The starting design is a nanobody modelled against an addiction module antidote protein from Campylobacterales, with all three CDR loops and part of its framework lying against the target's helices and N-terminal stretch.

Target sequence: MKEEFTKFNLEDYLITDELRKEYLNQVLADGDIEEFKRALFYIAKSKGIENVAKKANLNRESFYKMFKENSKPRFESIFKVVNALDIKLVYA

Starting nanobody: QVQLQESGGGLVQPGGSLRLSCAASGDVSRIIFIGWYRQSPGKQRELVATIDPSASGNHVYSVKGRFTISRENAKNAWYLQMNSLKPEDTGVYYCHALLSRFLSSWGQGTQVTVSS

This is the structural model for those sequences.
């Protein structure tokens, strides 16, 4: 079977906070900033974009622009989103 | 590339059990999650169970209490144990791998038919 870029819902896998944390940990281990940005976006989507953006003190448009490919958001903005997800980074 | 091969499907009576297997080959280090999906006649594929690929396999989820997902130790294989099967469980079961860089891989599917 060949790999496919689409035709699945990544959100299907992001059901619990434990699965969300594991996904983020795997992506962080890859060290690819674009993959990390997309991972945060899908985790936020799985918990509700509007709610997460509000907690991060971002409007909806700014939230989406932050995660566009090749965007360079400030670390402060990333930090606010991570905190708004209510997911604490844990070293194993 | 990552390739997936399902096996273990077949015809079973209501109340019976089946164990489906999913074997992965290729660049398996890229696998982030393994999931089992089901496609019933006239419906879309739905996730029924998932497991992270960690050595321990500690992060599992299953939508059906009658279904249990597990990993074969020291192998790139995963199982879906289906117990107390009902006619509504009839469908094609697919193994799916979520891969790094937002890629994924599907198996070919294995038919499960639950009828008397």
């Amino acid at each position: 079977m060949k790999e496919e870029f689409t035709k699945f819902n990544l959100e299907d896998y992001l059901i619990t906070d434990e699965l969300r944390k594991e996904y983020l940990n795997q992506v962080l281990a890859d060290g690819d900033i674009e993959e990390f940005k997309r991972a945060l976006f899908y985790i936020a989507k799985s918990k509700g974009i509007e709610n997460v953006a509000k907690k991060a003190n971002l409007n909806r448009e700014s939230f989406y622009k932050m995660f566009k490919e090749n965007s360079k958001p400030r670390f402060e903005s990333i930090f606010k989103v991570v905190n708004a997800l209510d997911i604490k980074l844990v070293y194993a | 590339q990552v390739q997936l091969q399902e096996s273990g499907g077949g015809l079973v009576q209501p109340g019976g059990s089946l164990r489906l297997s999913c074997a992965a080959s290729g660049d398996v280090s890229r696998i982030i999650f393994i999931g089992w999906y089901r496609q019933s006649p006239g419906k879309q594929r739905e996730l029924v169970a998932t497991i992270d690929p960690s050595a321990s396999g500690n992060h599992v989820y299953s939508v059906k209490g009658r279904f249990t997902i597990s990993r074969e130790n020291a192998k790139n294989a995963w199982y879906l144990q289906m117990n107390s099967l009902k006619p509504e469980d009839t469908g094609v079961y697919y193994c799916h791998a979520l891969l790094s860089r937002f890629l994924s891989s599907w198996g070919q599917g294995t038919q499960v038919t639950v009828s008397s």

Numbering is sequential along each chain, not by an antibody scheme. Binder residues Phe33, Thr50, His96 and Leu98 gather around target Tyr13, binder Phe102 rests against target Leu10, Glu35, Arg38 and Tyr42, and binder Asp52 sits beside target Glu22. All structures and effects on binding here are computed estimates, presumably sensible but never measured.

## Asp52Gly and Asn58Tyr

What do Asp52Gly and Asn58Tyr do in CDR2?

Together they are predicted to boost binding. Glycine removes a negative charge beside target Glu22, while Tyr58 reaches target Ile15, Thr16 and Leu19, where asparagine had no lasting contact. Reduced repulsion, added packing or both could be responsible. This mutant becomes the parent, the design on which further mutations are made.

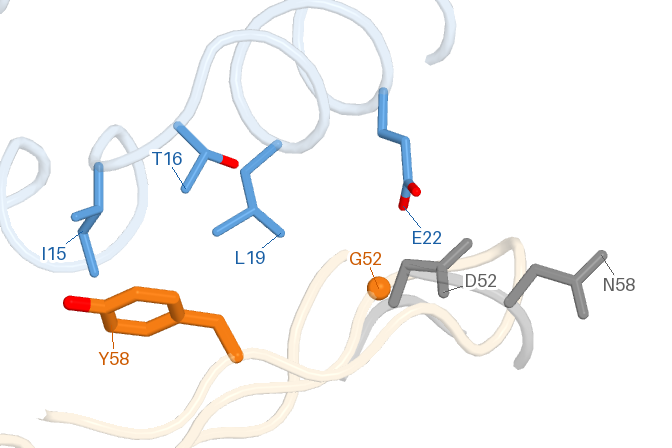
Asp52Gly and Asn58Tyr near target Ile15, Thr16, Leu19 and Glu22, with the old binder laid onto the new pose, old side chains gray, new ones orange and target residues blue. Throughout, dashed lines are the polar contacts of just the one model drawn; the text follows the consensus of the predictions, so the two can differ.

## Ser100Arg

Does Ser100Arg in CDR3 make a difference?

It is predicted to be neutral. Serine only grazes target Asp30 and Glu35, whereas arginine forms a salt bridge with Asp30, perhaps just repaying the cost of taking both charges out of water. The parent stays.

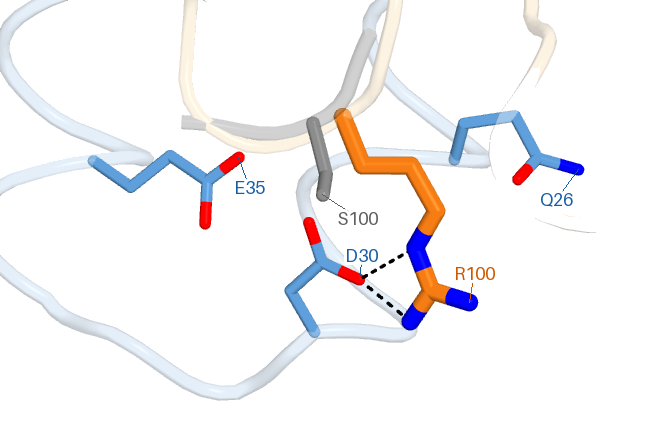
Ser100Arg beside target Gln26, Asp30 and Glu35.

## Ile32Arg and Phe102Glu

How does Ile32Arg in CDR1 fare alongside Phe102Glu in CDR3?

The pair is expected to hurt. Arg32 keeps isoleucine's contacts with target Tyr23 and Gln26 and adds a salt bridge to Asp30. Glu102, however, finds no stable partner, giving up the ring's packing against target Leu10, Glu35, Arg38, Ala39 and Tyr42. The mutant is dropped.

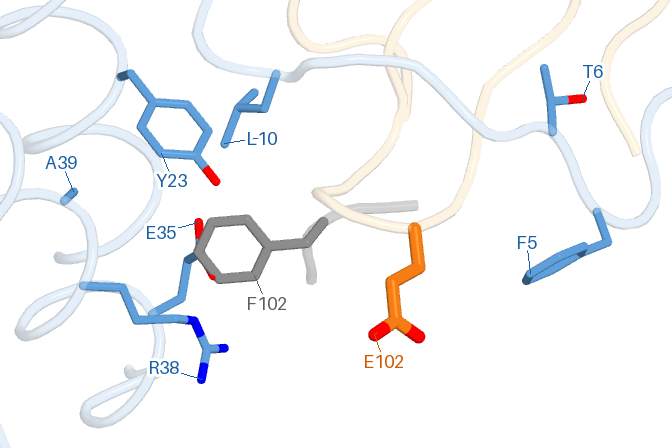
Phe102Glu near target Leu10, Glu35, Arg38 and Ala39.

## Ile32Arg

What about Ile32Arg alone?

Predicted binding is essentially unchanged, although arginine adds packing against target Val27 and salt bridges to Asp30 and Glu35. The parent is retained, and the comparison points to Phe102Glu as the liability in the previous pair.

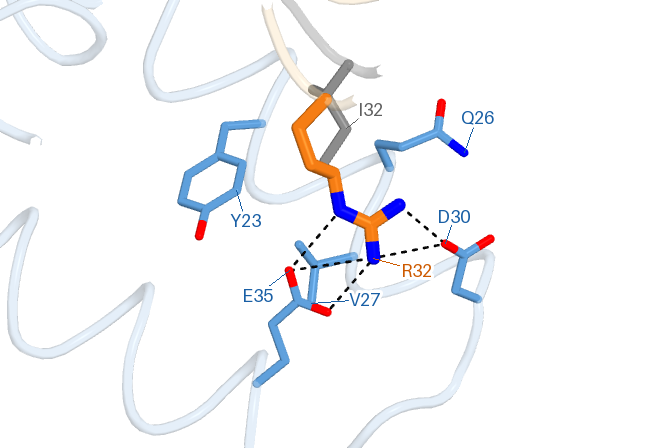
Ile32Arg among target Tyr23, Gln26, Val27, Asp30 and Glu35.

## Ser100Tyr and Phe102Arg

What happens when CDR3 takes Ser100Tyr and Phe102Arg?

The combination is computed to be unfavorable. Tyr100 leans on target Asp30 more than serine does. Arg102 pairs with target Glu35, but approaches the positive Arg38 and lacks phenylalanine's contacts with Leu10, Ala39 and Tyr42. Lost packing and repulsion may outweigh the salt bridge, and neither mutation is kept.

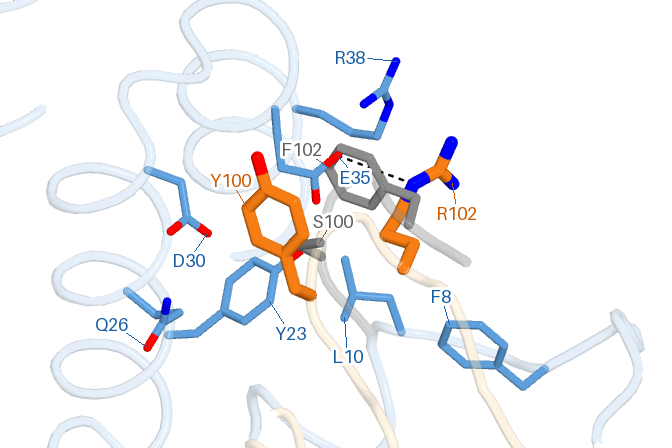
Ser100Tyr and Phe102Arg near target Leu10, Asp30, Glu35 and Arg38.

## Ser54Leu and Phe102Glu

What comes of combining Ser54Leu in CDR2 with Phe102Glu?

This is predicted to diminish binding. Leu54 replaces serine's hydrogen bond to target Glu22 with packing and a backbone hydrogen bond. The pose shifts, Glu102 again has no settled contact, and binder Leu98 leaves target Leu10. Uncompensated loss of packing is a plausible cause, and the parent stands.

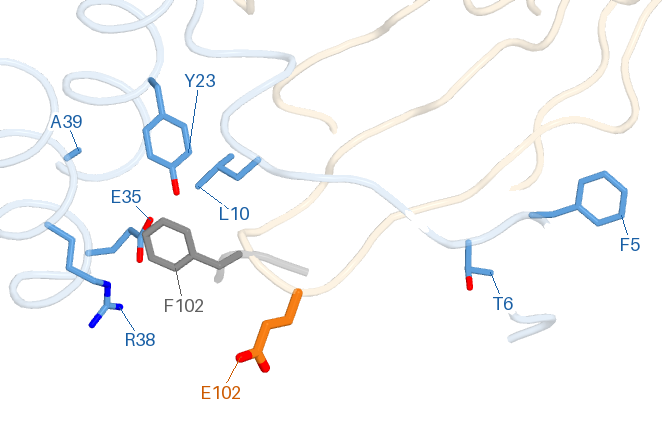
Phe102Glu with target Leu10, Tyr23, Glu35 and Arg38.

## His96Lys and Arg101Glu

How do His96Lys and Arg101Glu in CDR3 affect the design?

They are predicted to be strongly deleterious and are discarded. In the parent, His96 lies against target Phe8 and Tyr13 and hydrogen-bonds to the latter, while Arg101 forms a salt bridge with target Asp32. Losing the ring or reversing the charge could matter, but the mutant cannot be placed reliably, so its contacts are unknown.

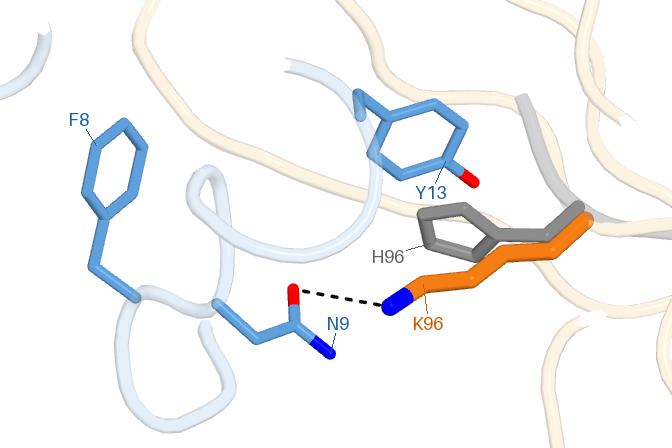
His96Lys near target Phe8, Asn9 and Tyr13.

## Phe33Val and Ile34Phe

What if CDR1 carries Phe33Val and Ile34Phe?

This is expected to hurt badly, and no trustworthy binding arrangement emerges. The parent's Phe33 spans target Tyr13, Leu19, Glu22 and Tyr23, whereas Ile34 hardly reaches Tyr13. Valine is probably too small to cover that surface, and a ring next door seems no substitute. Neither mutation is carried forward.

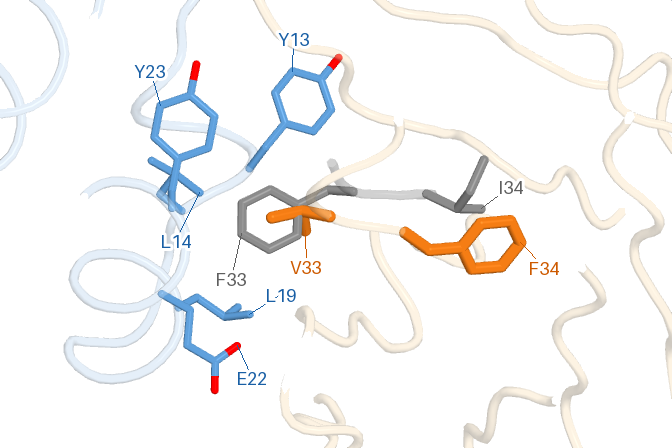
Phe33Val and Ile34Phe beside target Tyr13, Leu14, Leu19, Glu22 and Tyr23.

## Ser54Glu and Phe102Glu

How does Ser54Glu in CDR2 combine with Phe102Glu?

The pair is computed to be favorable. In a shifted pose, Glu54 hydrogen-bonds to target Asn25 and packs against Glu22 despite their like charges, and binder residues 54 and 56 both make backbone hydrogen bonds to Glu22. This time Glu102 keeps some of phenylalanine's contacts, with target Arg38 and Tyr42. This mutant is the new parent.

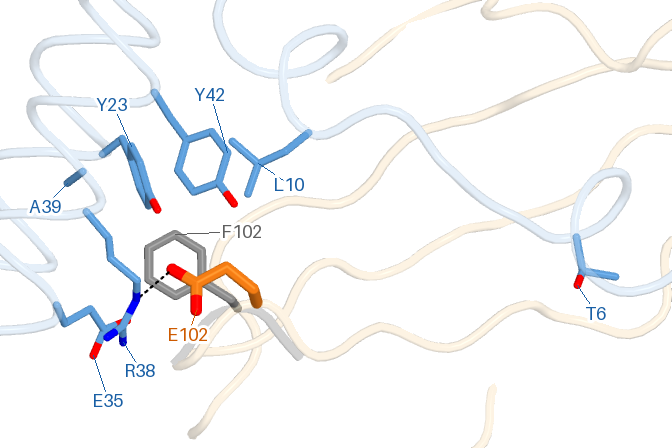
Phe102Glu near target Leu10, Glu35, Arg38 and Tyr42.

## Glu102Phe

What does the reversion Glu102Phe do?

Its effect is predicted to be neutral. The ring regains target Leu10, Glu35 and Ala39 and keeps Arg38, but loses Tyr42. Since either residue serves here, the preceding gain appears to come from Ser54Glu. The parent keeps Glu102.

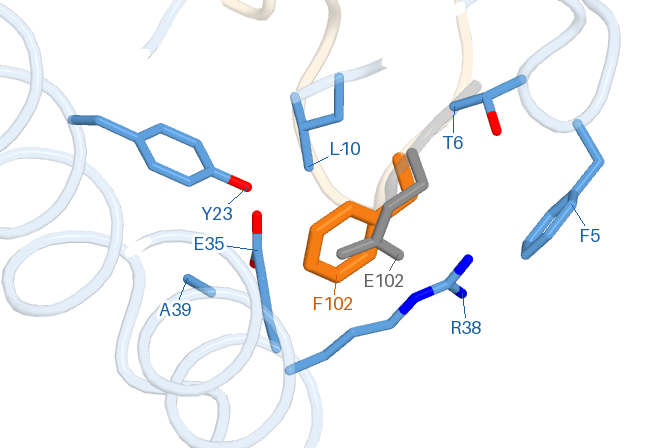
Glu102Phe beside target Leu10, Glu35, Arg38 and Ala39.

## Ile32Arg with Glu54 and Glu102 in place

How does Ile32Arg behave in this parent?

Here it is expected to help, and it is carried forward. Isoleucine touches only target Tyr23, while arginine lies along Tyr23, Gln26 and Val27 and forms salt bridges with Asp30 and Glu35. The same arginine contacts gave no predicted gain earlier, so they alone do not explain the result. Possibly isoleucine contributes less in the shifted pose, leaving more to gain.

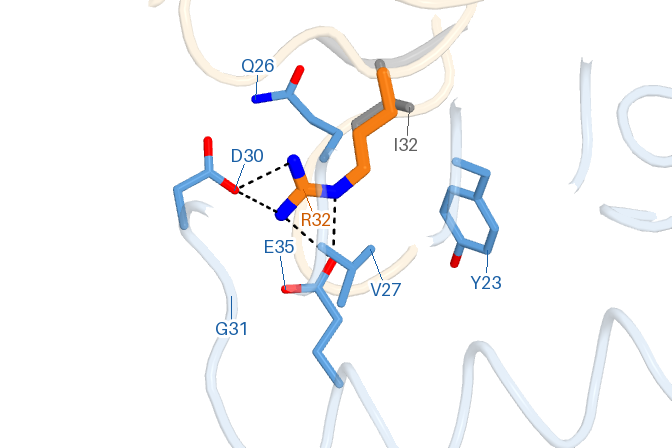
Ile32Arg with target Tyr23, Gln26, Val27, Asp30 and Glu35.

## Tyr58Asp and Leu98Ile

What follows from Tyr58Asp in CDR2 with Leu98Ile in CDR3?

They are predicted to diminish binding sharply. Asp58 loses tyrosine's contact with target Ile15, and Ile98 keeps target Phe8 and Tyr13 but misses Leu10. Binder Arg32 also loses target Val27 and Glu35. Both mutations thin the hydrophobic packing, so either could be responsible, and the parent is unchanged.

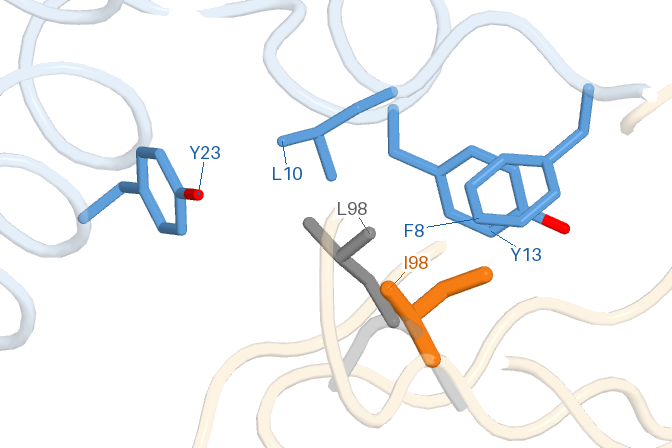
Leu98Ile among target Phe8, Leu10, Tyr13 and Tyr23.

## Phe33Arg and Ser56Thr

Where do Phe33Arg in CDR1 and Ser56Thr in CDR2 lead?

The result is computed to be highly unfavorable. The nanobody adopts a different pose, with Arg33 pairing with target Asp30 and Asp32 instead of covering Tyr13, Leu14, Leu19 and Tyr23. Thr56 loses serine's hydrogen bonds to target Glu22. The new salt bridges apparently cannot repay these losses, and the mutant is set aside.

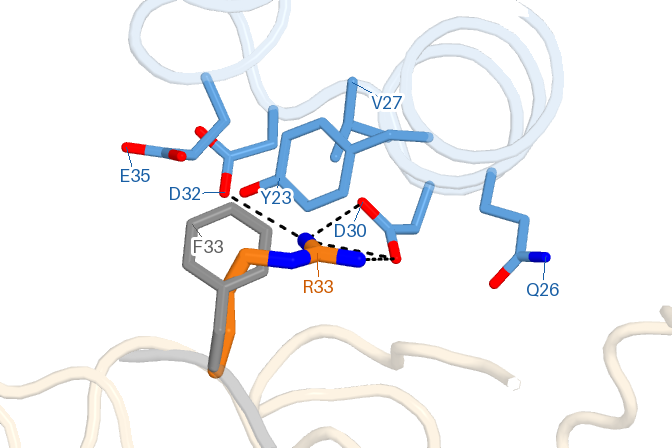
Phe33Arg near target Val27, Asp30 and Asp32, with the old binder laid onto the new pose.

## Phe33Leu and Pro53Ile

What is the effect of Phe33Leu in CDR1 with Pro53Ile in CDR2?

These are expected to hurt considerably. Leu33 retains target Tyr13, Leu19 and Tyr23 but not Leu14. Ile53 trades proline's packing against target Glu22 and Gln26 for a backbone hydrogen bond to Glu22, and neighboring binder residues pick up target Glu18. The smaller side chain at 33 or the rearranged CDR2 contacts may be the cause. The parent stays.

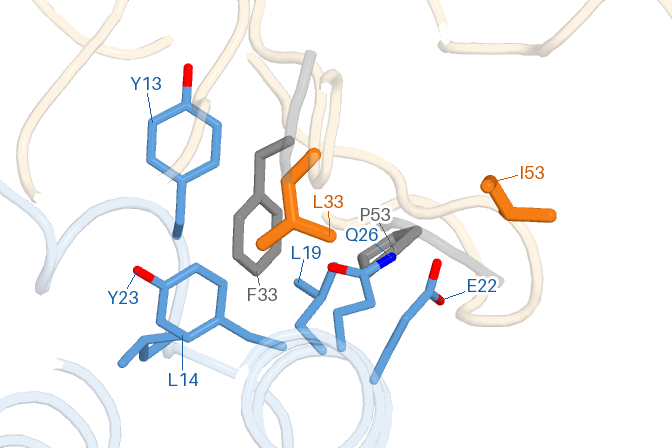
Phe33Leu and Pro53Ile near target Tyr13, Leu14, Leu19, Glu22, Tyr23 and Gln26.

## Pro53Ser and Tyr58Ala

How does the design respond to Pro53Ser and Tyr58Ala in CDR2?

The pair is predicted to be severely deleterious and is not kept. Ser53 hydrogen-bonds to target Glu22 in place of proline's packing, and Ala58 still touches target Ile15, though with a much smaller side chain. The pose shifts, and binder Arg32 loses target Val27 and Glu35, suggesting that CDR2 helps position the wider interface.

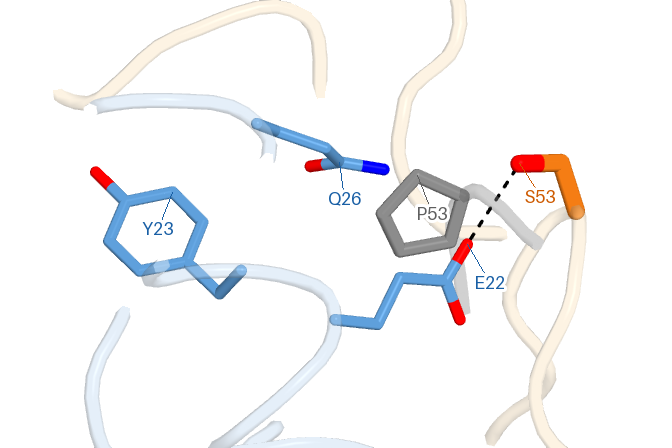
Pro53Ser beside target Glu22, Tyr23 and Gln26.

## Phe33Val and Glu54Arg

What does Phe33Val in CDR1 do together with Glu54Arg in CDR2?

They are predicted to diminish binding greatly. Val33 keeps target Tyr13 and Tyr23 but falls short of Leu14 and Leu19. Arg54, despite its complementary charge, only brushes target Glu22 and lacks glutamate's packing and backbone hydrogen bond. Either loss could account for the result, and the parent is retained.

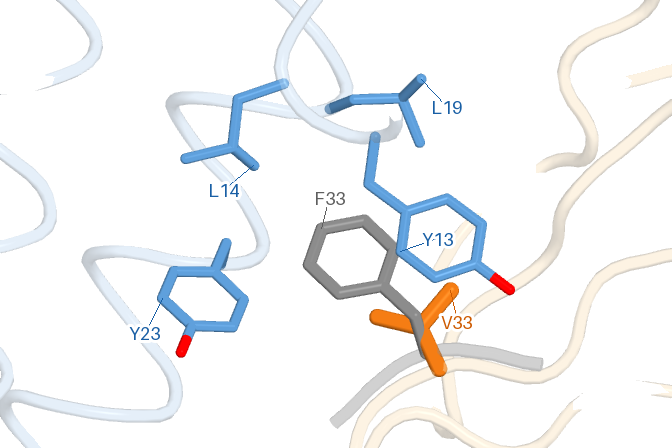
Phe33Val near target Tyr13, Leu14, Leu19 and Tyr23.

## The resulting design

The best design carries Ile32Arg, Asp52Gly, Ser54Glu, Asn58Tyr and Phe102Glu. It is predicted to bind far better than the starting nanobody, with a confidently modelled interface.

Final nanobody: QVQLQESGGGLVQPGGSLRLSCAASGDVSRIRFIGWYRQSPGKQRELVATIGPEASGYHVYSVKGRFTISRENAKNAWYLQMNSLKPEDTGVYYCHALLSRELSSWGQGTQVTVSS

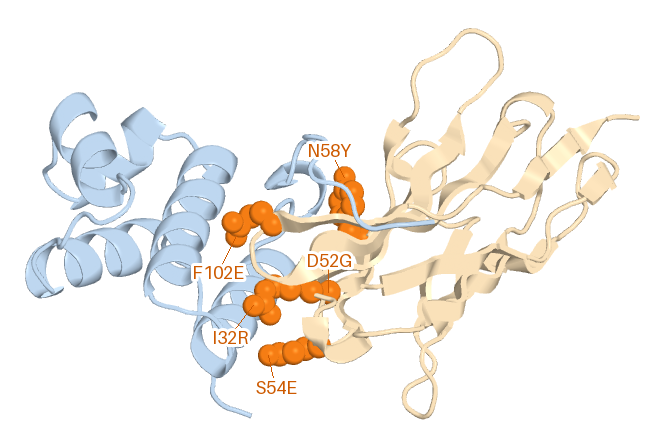
The whole final complex, with the target pale blue, the binder pale orange and side chains that differ from the start as orange spheres.

What does this target want from a binder?

The predictions favor a packed center, with binder Phe33, His96 and Leu98 around target Tyr13 and its hydrophobic neighbors. Beside it, binder Arg32 suits the final pose, offering a long chain to target Tyr23 and Val27 and a positive tip to Asp30 and Glu35. In CDR2 they favor Gly52 together with Tyr58, which covers target Ile15, while Pro53 packs against target Glu22 and residues 54 to 56, including Glu54, make backbone hydrogen bonds to it. Binder position 102 accepts phenylalanine, or glutamate when Glu54 is present.

The predictions disfavor a smaller or charged residue at binder position 33 and replacing Pro53, Tyr58, His96, Leu98 or Arg101, although all of that evidence comes from paired mutations. They also argue against trading hydrophobic packing for an extra salt bridge.